The starting design was a helical minibinder of 64 residues, set against citrate lyase holo-[acyl-carrier protein] synthase from Oenococcus. Every structure here was predicted, and every effect on binding was a computed judgment of the interface, not a measurement.

The target sequence: MIMENIFSSGEKQQIADVLANKDDRAALQKQILEKHPEDCLLAVKLNIPGPIKNNSRLKSLFEKGIDQLEKELKLSNFKIIAVKSWDKGTGCENFYLIKNTAANVKKTAVSFEDKNDLGRLFDADVLTNKKGIISSLSRKQLKQNGRKCLICQRPAKECARSRRHTIKELQDRISEIYEESFQ

The starting binder: DFEEKLLGFSESALEDFVNFLYKTGKYKELNLTKEEEKLFIRLYRSFKKDFGDDDLEEFFKELK

Here is the predicted structure of the unmutated complex.
Amino acid sequence: MIMENIFSSGEKQQIADVLANKDDRAALQKQILEKHPEDCLLAVKLNIPGPIKNNSRLKSLFEKGIDQLEKELKLSNFKIIAVKSWDKGTGCENFYLIKNTAANVKKTAVSFEDKNDLGRLFDADVLTNKKGIISSLSRKQLKQNGRKCLICQRPAKECARSRRHTIKELQDRISEIYEESFQ
Amino acid sequence: DFEEKLLGFSESALEDFVNFLYKTGKYKELNLTKEEEKLFIRLYRSFKKDFGDDDLEEFFKELK
């Protein structure tokens, strides 16, 4: 099979589109957790570089990772109260309202993210309502290692801060993961 | 251009990049134009809405 660049189609996003979607996400997260202050919210999206954030192949890749995540959630016996899904130009996103501790849900989220190359493409964020303040639980708070770079063994933060890899290199790596995920 | 470079990051990487540069003051070393600085501050304010205990904890570690 000829390797294809999966970012070759779709509508280019701008920073304004990313910011508007981020505001929408924050509003949704707040709305849910104000109604359910004793629960936690698992917010899941692809965490990919470049202006193309969604197309048919990226949606298929997202759905493949979601199947993997939901298998992990079932194995952990989490009580999922509600699920909401977005499909926008800024990407696909799923939100899971879970009746469990943020620590337990975050451990599963980290396990999913670190399990294989497909999981490493995702951002599986865990949020709670702490006395009216919506906050995310970090890997550091669970004393877990930070995310690794998609291309090298360095911490992802180090590669991003130094801009070690080009968008093209990152997109090529993601296209390889796509091919591997679908044979 | 600066906006194109920002789009080169994934959202998670952009958040980390913007927070790191703002909180350490290093964004001043980027020689940003006035318009680029306005955009940078808007990004920081947007990502700040998602700040939780983790951000405060990291900030305090940098001060110690």

The binder's first helix laid E3, L6 and L7 against target I15. Binder residues 7 to 12 followed a target loop that included N47 and G50, hydrogen-bonding mostly through their backbone. Binder E11, D16 and D50 formed salt bridges with target R25, R161 and K22, respectively, while the fourth helix rested L43 on target L19 and F47 on target K22. This was the first working design, the best so far, on which the next mutant would be built and against which it would be judged.

The first mutant changed L to Y at position 7 and F to R at position 9, and its predicted affinity was far lower. The leucine had touched target Q14 and I15, and the loop phenylalanine had lain on target A160 and R163. The mutant could not be placed reliably, so its contacts were unknown. An arginine near R163 might have been repelled, but neither substitution was tested alone.

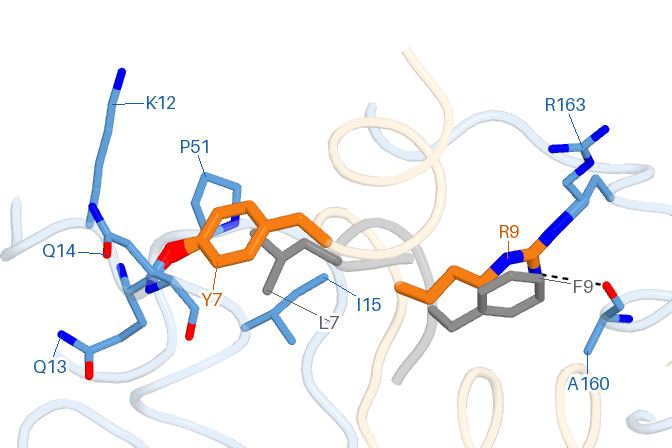
L to Y at position 7 and F to R at position 9 near target I15, P51 and R163, with old side chains gray, new ones orange and target residues blue. Each close-up shows one of several predicted models, with close polar atoms joined by dashes; the discussion ignores those that don't recur across predictions.

Pairing L to Y at position 7 with E to V at position 58 was predicted to impair binding. The tyrosine reached target P51 and hydrogen-bonded to the backbone of target Q13, but binder E3 lost its hydrogen bond to target I15, and binder L6 lost its packing there. Position 58, in the fifth helix, had no lasting target contact either way. The bulky ring may have unseated the first helix, although a cost from valine, a poor helix former, remained possible.

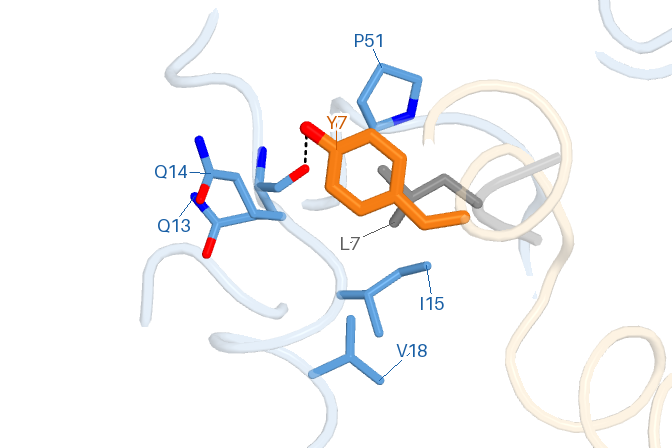
L to Y at position 7, with target Q13, Q14, I15 and P51.

Changing L to I at position 7 was predicted to improve binding, and this mutant became the working design. Isoleucine lay against target Q13, Q14 and P51, and its backbone bonded to target K53 instead of G50. Binder L39 and L43 closed onto target I15, although E3 lost its hydrogen bond there and binder F9 left target A160. Because the two side chains are the same size, the benefit probably came from shape: isoleucine branches closer to the backbone.

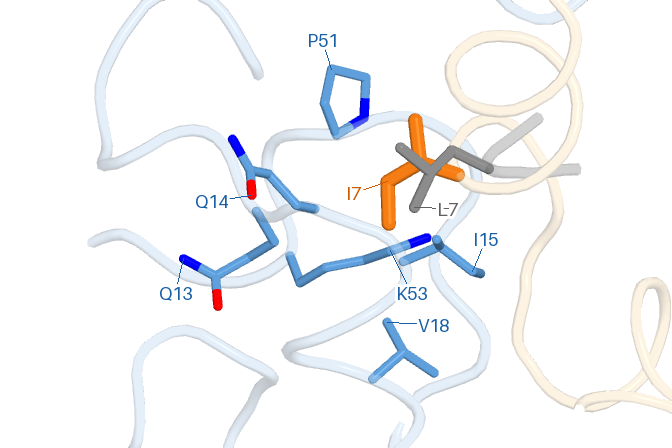
L to I at position 7, with target Q13, Q14, P51 and K53.

The next mutant, G to Y at position 8 with D to E at position 16, was inferior by the score. Glycine, ending the first helix, had made a backbone hydrogen bond with target G50. Tyrosine instead leaned on target P51 and I167, and the G50 bond passed to binder I7. Glutamate preserved the salt bridge to target R161, so suspicion fell mainly on the loss of glycine, whose flexibility may have suited the close approach to the target loop.

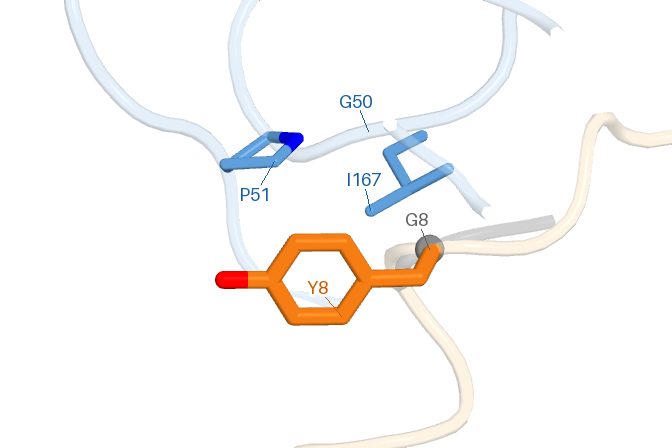
G to Y at position 8, with target G50, P51 and I167.

With S to A at position 46 and E to I at position 62, predicted affinity was higher, and both substitutions were carried forward. In the fourth helix, a backbone hydrogen bond to target K22 gave way to glancing contact with target L19, K22 and D23. In the fifth, a salt bridge to target R161 became packing against the same arginine. Alanine favors helices, and isoleucine can cover an arginine's hydrocarbon stem, so either could have helped.

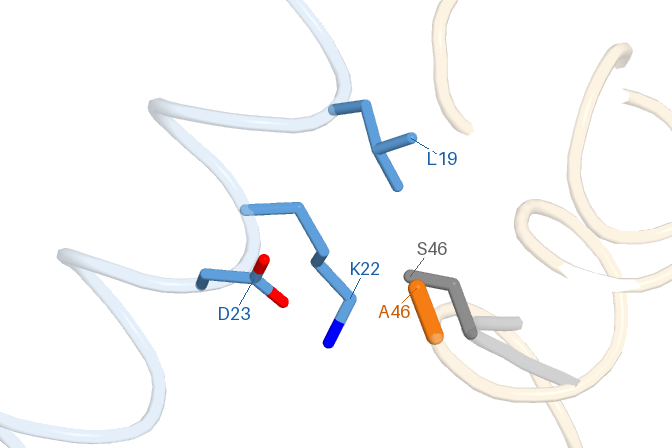
S to A at position 46, with target L19, K22 and D23.

On its own, D to E at position 16 left predicted affinity about the same and was not kept. In this working design the second-helix aspartate only grazed target K157 and R161, whereas the longer glutamate lay against K157 and formed a salt bridge with R161. The closer contacts brought no evident benefit. The result also pointed toward tyrosine 8 as the earlier liability, although the background had since changed.

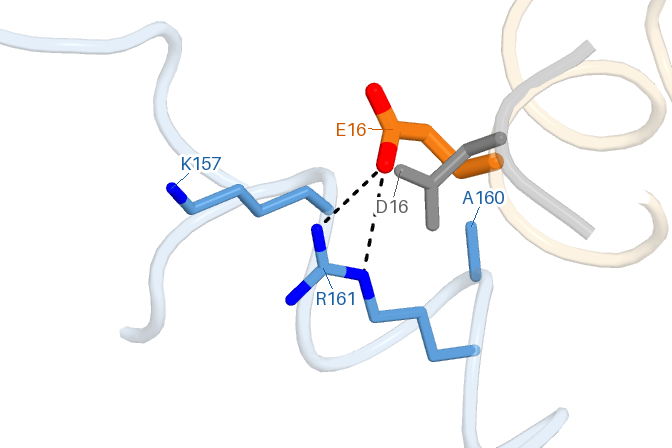
D to E at position 16, with target K157, A160 and R161.

A mutant carrying R to F at position 42 and A to E at position 46 was expected to be a weaker binder. Phenylalanine rested on target L19, as arginine had. Glutamate restored the backbone bond to target K22 but brought a negative charge close to target D23. Repulsion was a plausible cause, perhaps compounded by removing the nearby arginine's positive charge.

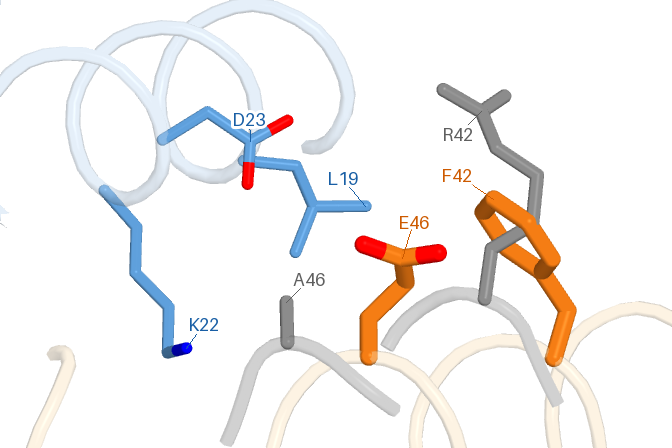
R to F at position 42 and A to E at position 46, with target L19, K22 and D23.

Changing D to G at position 55 made little difference by the score, and the working design stood. The fifth-helix aspartate had formed a salt bridge with target K140, while glycine had no persistent partner. That bridge apparently contributed little, as is common when water competes for both charges.

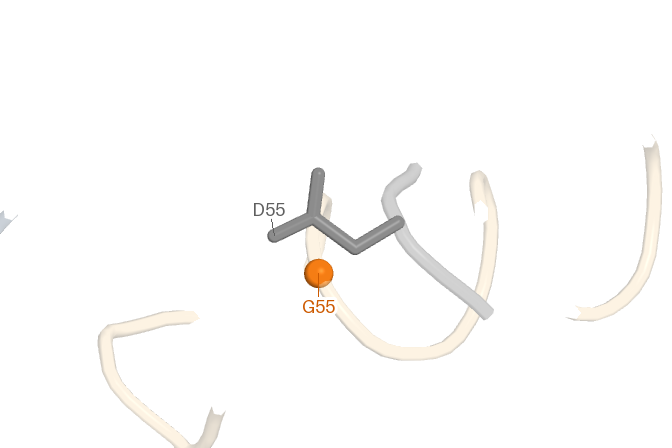
D to G at position 55, with the old binder overlaid on the new pose and no target residue near enough to draw.

Next came L to P at position 43 with F to Y at position 59, a mutant far less likely to bind, by the model. The leucine had covered target I15 and L19, and the phenylalanine had touched target R161. No dependable arrangement emerged for the new complex. Proline lacks the amide hydrogen that a helix needs, so disruption of the fourth helix seemed likely, though the tyrosine could not be cleared.

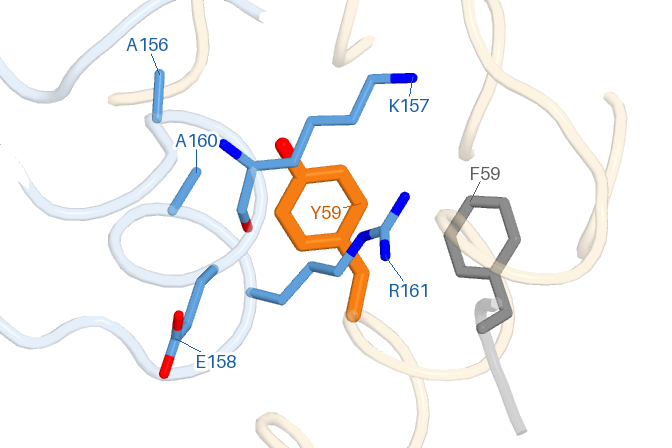
F to Y at position 59, with the mutant overlaid on the earlier design's pose near target K157, E158 and R161.

Predicted affinity was lower for I to L at position 7 combined with S to T at position 10. Threonine, in the loop after the first helix, kept serine's contacts with target N47 and I48 and added P49. Leucine took back the bond to target G50 from binder G8, and binder positions 7 and 9 lost their backbone bonds to target K53. Since leucine had already compared poorly with isoleucine, the reversion was the likelier cause.

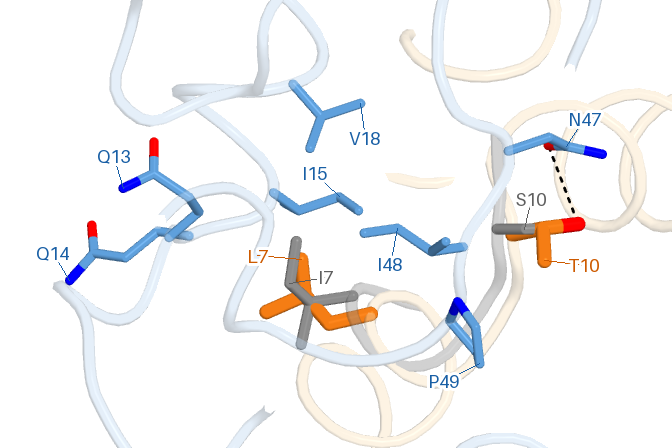
I to L at position 7 and S to T at position 10, with target Q14, I15, N47 and P49.

The single substitution of L to A at position 14 was predicted to impair binding severely. This second-helix leucine had only brushed target I15 and V18, and alanine made no consistent contact, a difference too small to explain the outcome. Binder L6 also came away from target I15, so L14 may have supported the binder's own fold and held the first helix in place.

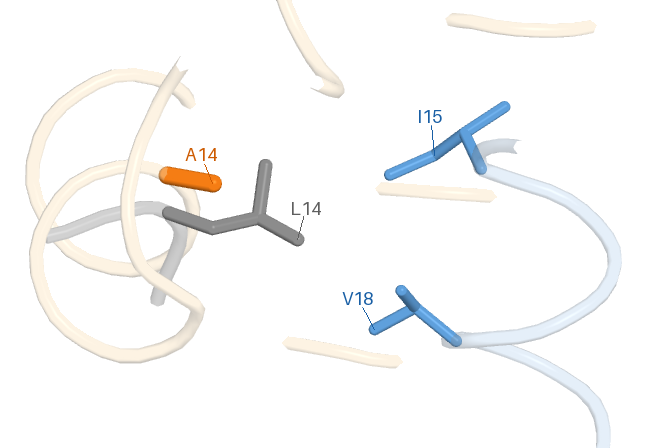
L to A at position 14, with target I15 and V18.

Combining I to L at position 7 with G to Y at position 8 gave a mutant that was inferior by the score. The tyrosine spread over target R163, H165, T166, I167 and L170 and hydrogen-bonded to the H165 backbone. Meanwhile, the bond to target G50 shifted to binder L7, and the backbone bonds to target K53 disappeared again. Extensive new side-chain contact apparently could not make up for the altered backbone pairing.

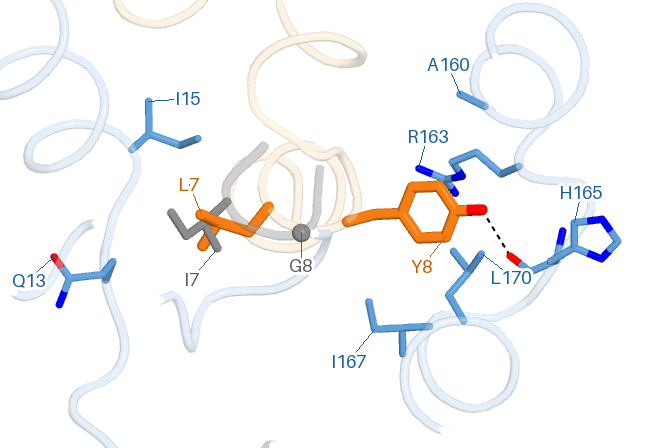
I to L at position 7 and G to Y at position 8, with target I15, R163, H165 and I167.

With E to M at position 11 and F to A at position 17, both in the second helix, the design was expected to be a much weaker binder. Methionine retained the contact with target K45 and the backbone bond to target N47, but could not replace the salt bridge to target R25. F17 had scarcely reached target R163, yet shrinking it may have hollowed the binder's core, and binder F59 did leave target R161. Lost charge, lost support or both could have been responsible.

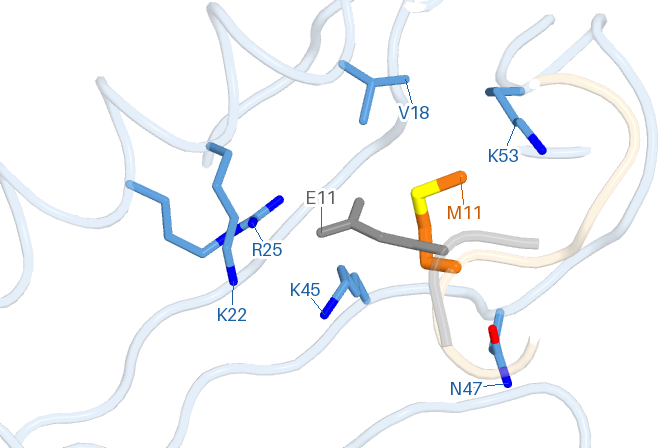
E to M at position 11, with target V18, R25, K45 and N47.

Changing L to S at position 6 and F to W at position 9 made binding less likely, by the model. Serine still touched target I15, and tryptophan kept the backbone bond to target K53 while reaching target A160 and R163. The contacts offered no clear explanation, although a small polar serine would probably cover I15 less well than leucine.

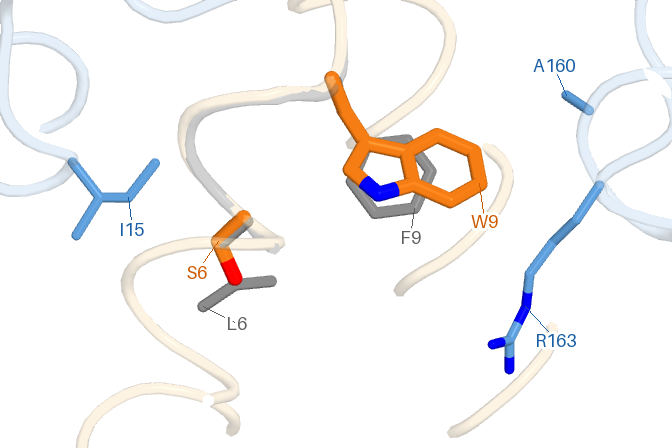
L to S at position 6 and F to W at position 9, with target I15, A160 and R163.

A mutant with S to T at position 10 and L to A at position 43 was superior by the score and became the working design. Threonine again added target P49 while keeping the hydrogen bond to target N47, this time with binder I7 in place. Alanine stayed on target L19 but released target I15, which I7 now touched, and binder E11 gained a salt bridge with target K45. Threonine's extra methyl group and the smaller, helix-friendly alanine may each have improved the fit.

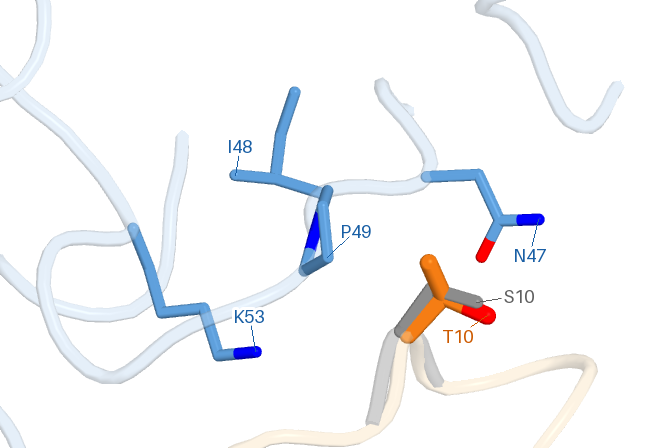
S to T at position 10, with target N47, I48, P49 and K53.

That mutant was the best overall, with predicted affinity far higher than at the start. It carried L to I at position 7, S to T at position 10, L to A at position 43, S to A at position 46 and E to I at position 62.

The final binder: DFEEKLIGFTESALEDFVNFLYKTGKYKELNLTKEEEKLFIRAYRAFKKDFGDDDLEEFFKILK

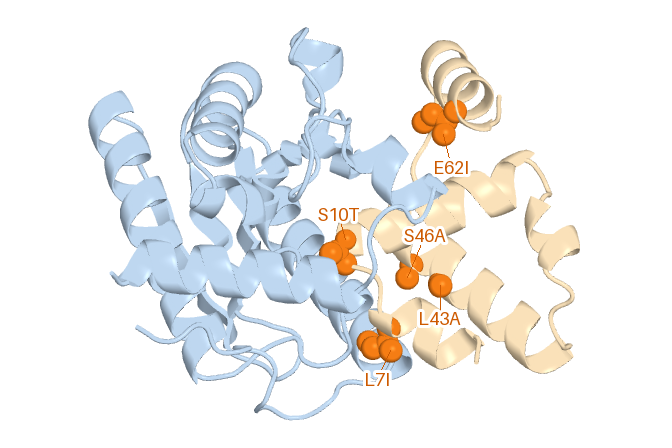
The whole final complex, with the target pale blue, the binder pale orange and side chains that differ from the start as orange spheres.

What the predictions favored was a close fit of binder residues 7 to 12 along the target's N47 to K53 loop. Isoleucine at position 7 had the clearest support. Paired substitutions suggested glycine at 8, phenylalanine at 9, threonine at 10, and glutamate at 11 facing target R25 and K45. Around target I15 and L19, the favored binder surface was nonpolar, with leucine at 6, alanine sufficient at 43, and leucine retained at 14 despite its slight contact. Alanine at 46 and isoleucine at 62 were favored together, while position 16 accepted either acidic residue and the salt bridge from 55 was dispensable.

The predictions argued against trimming binder L14 and, less certainly because the substitutions came in pairs, against tyrosine at 7 or 8, arginine at 9, an uncharged residue at 11, a small one at 17, proline in the fourth helix and a negative charge beside target D23.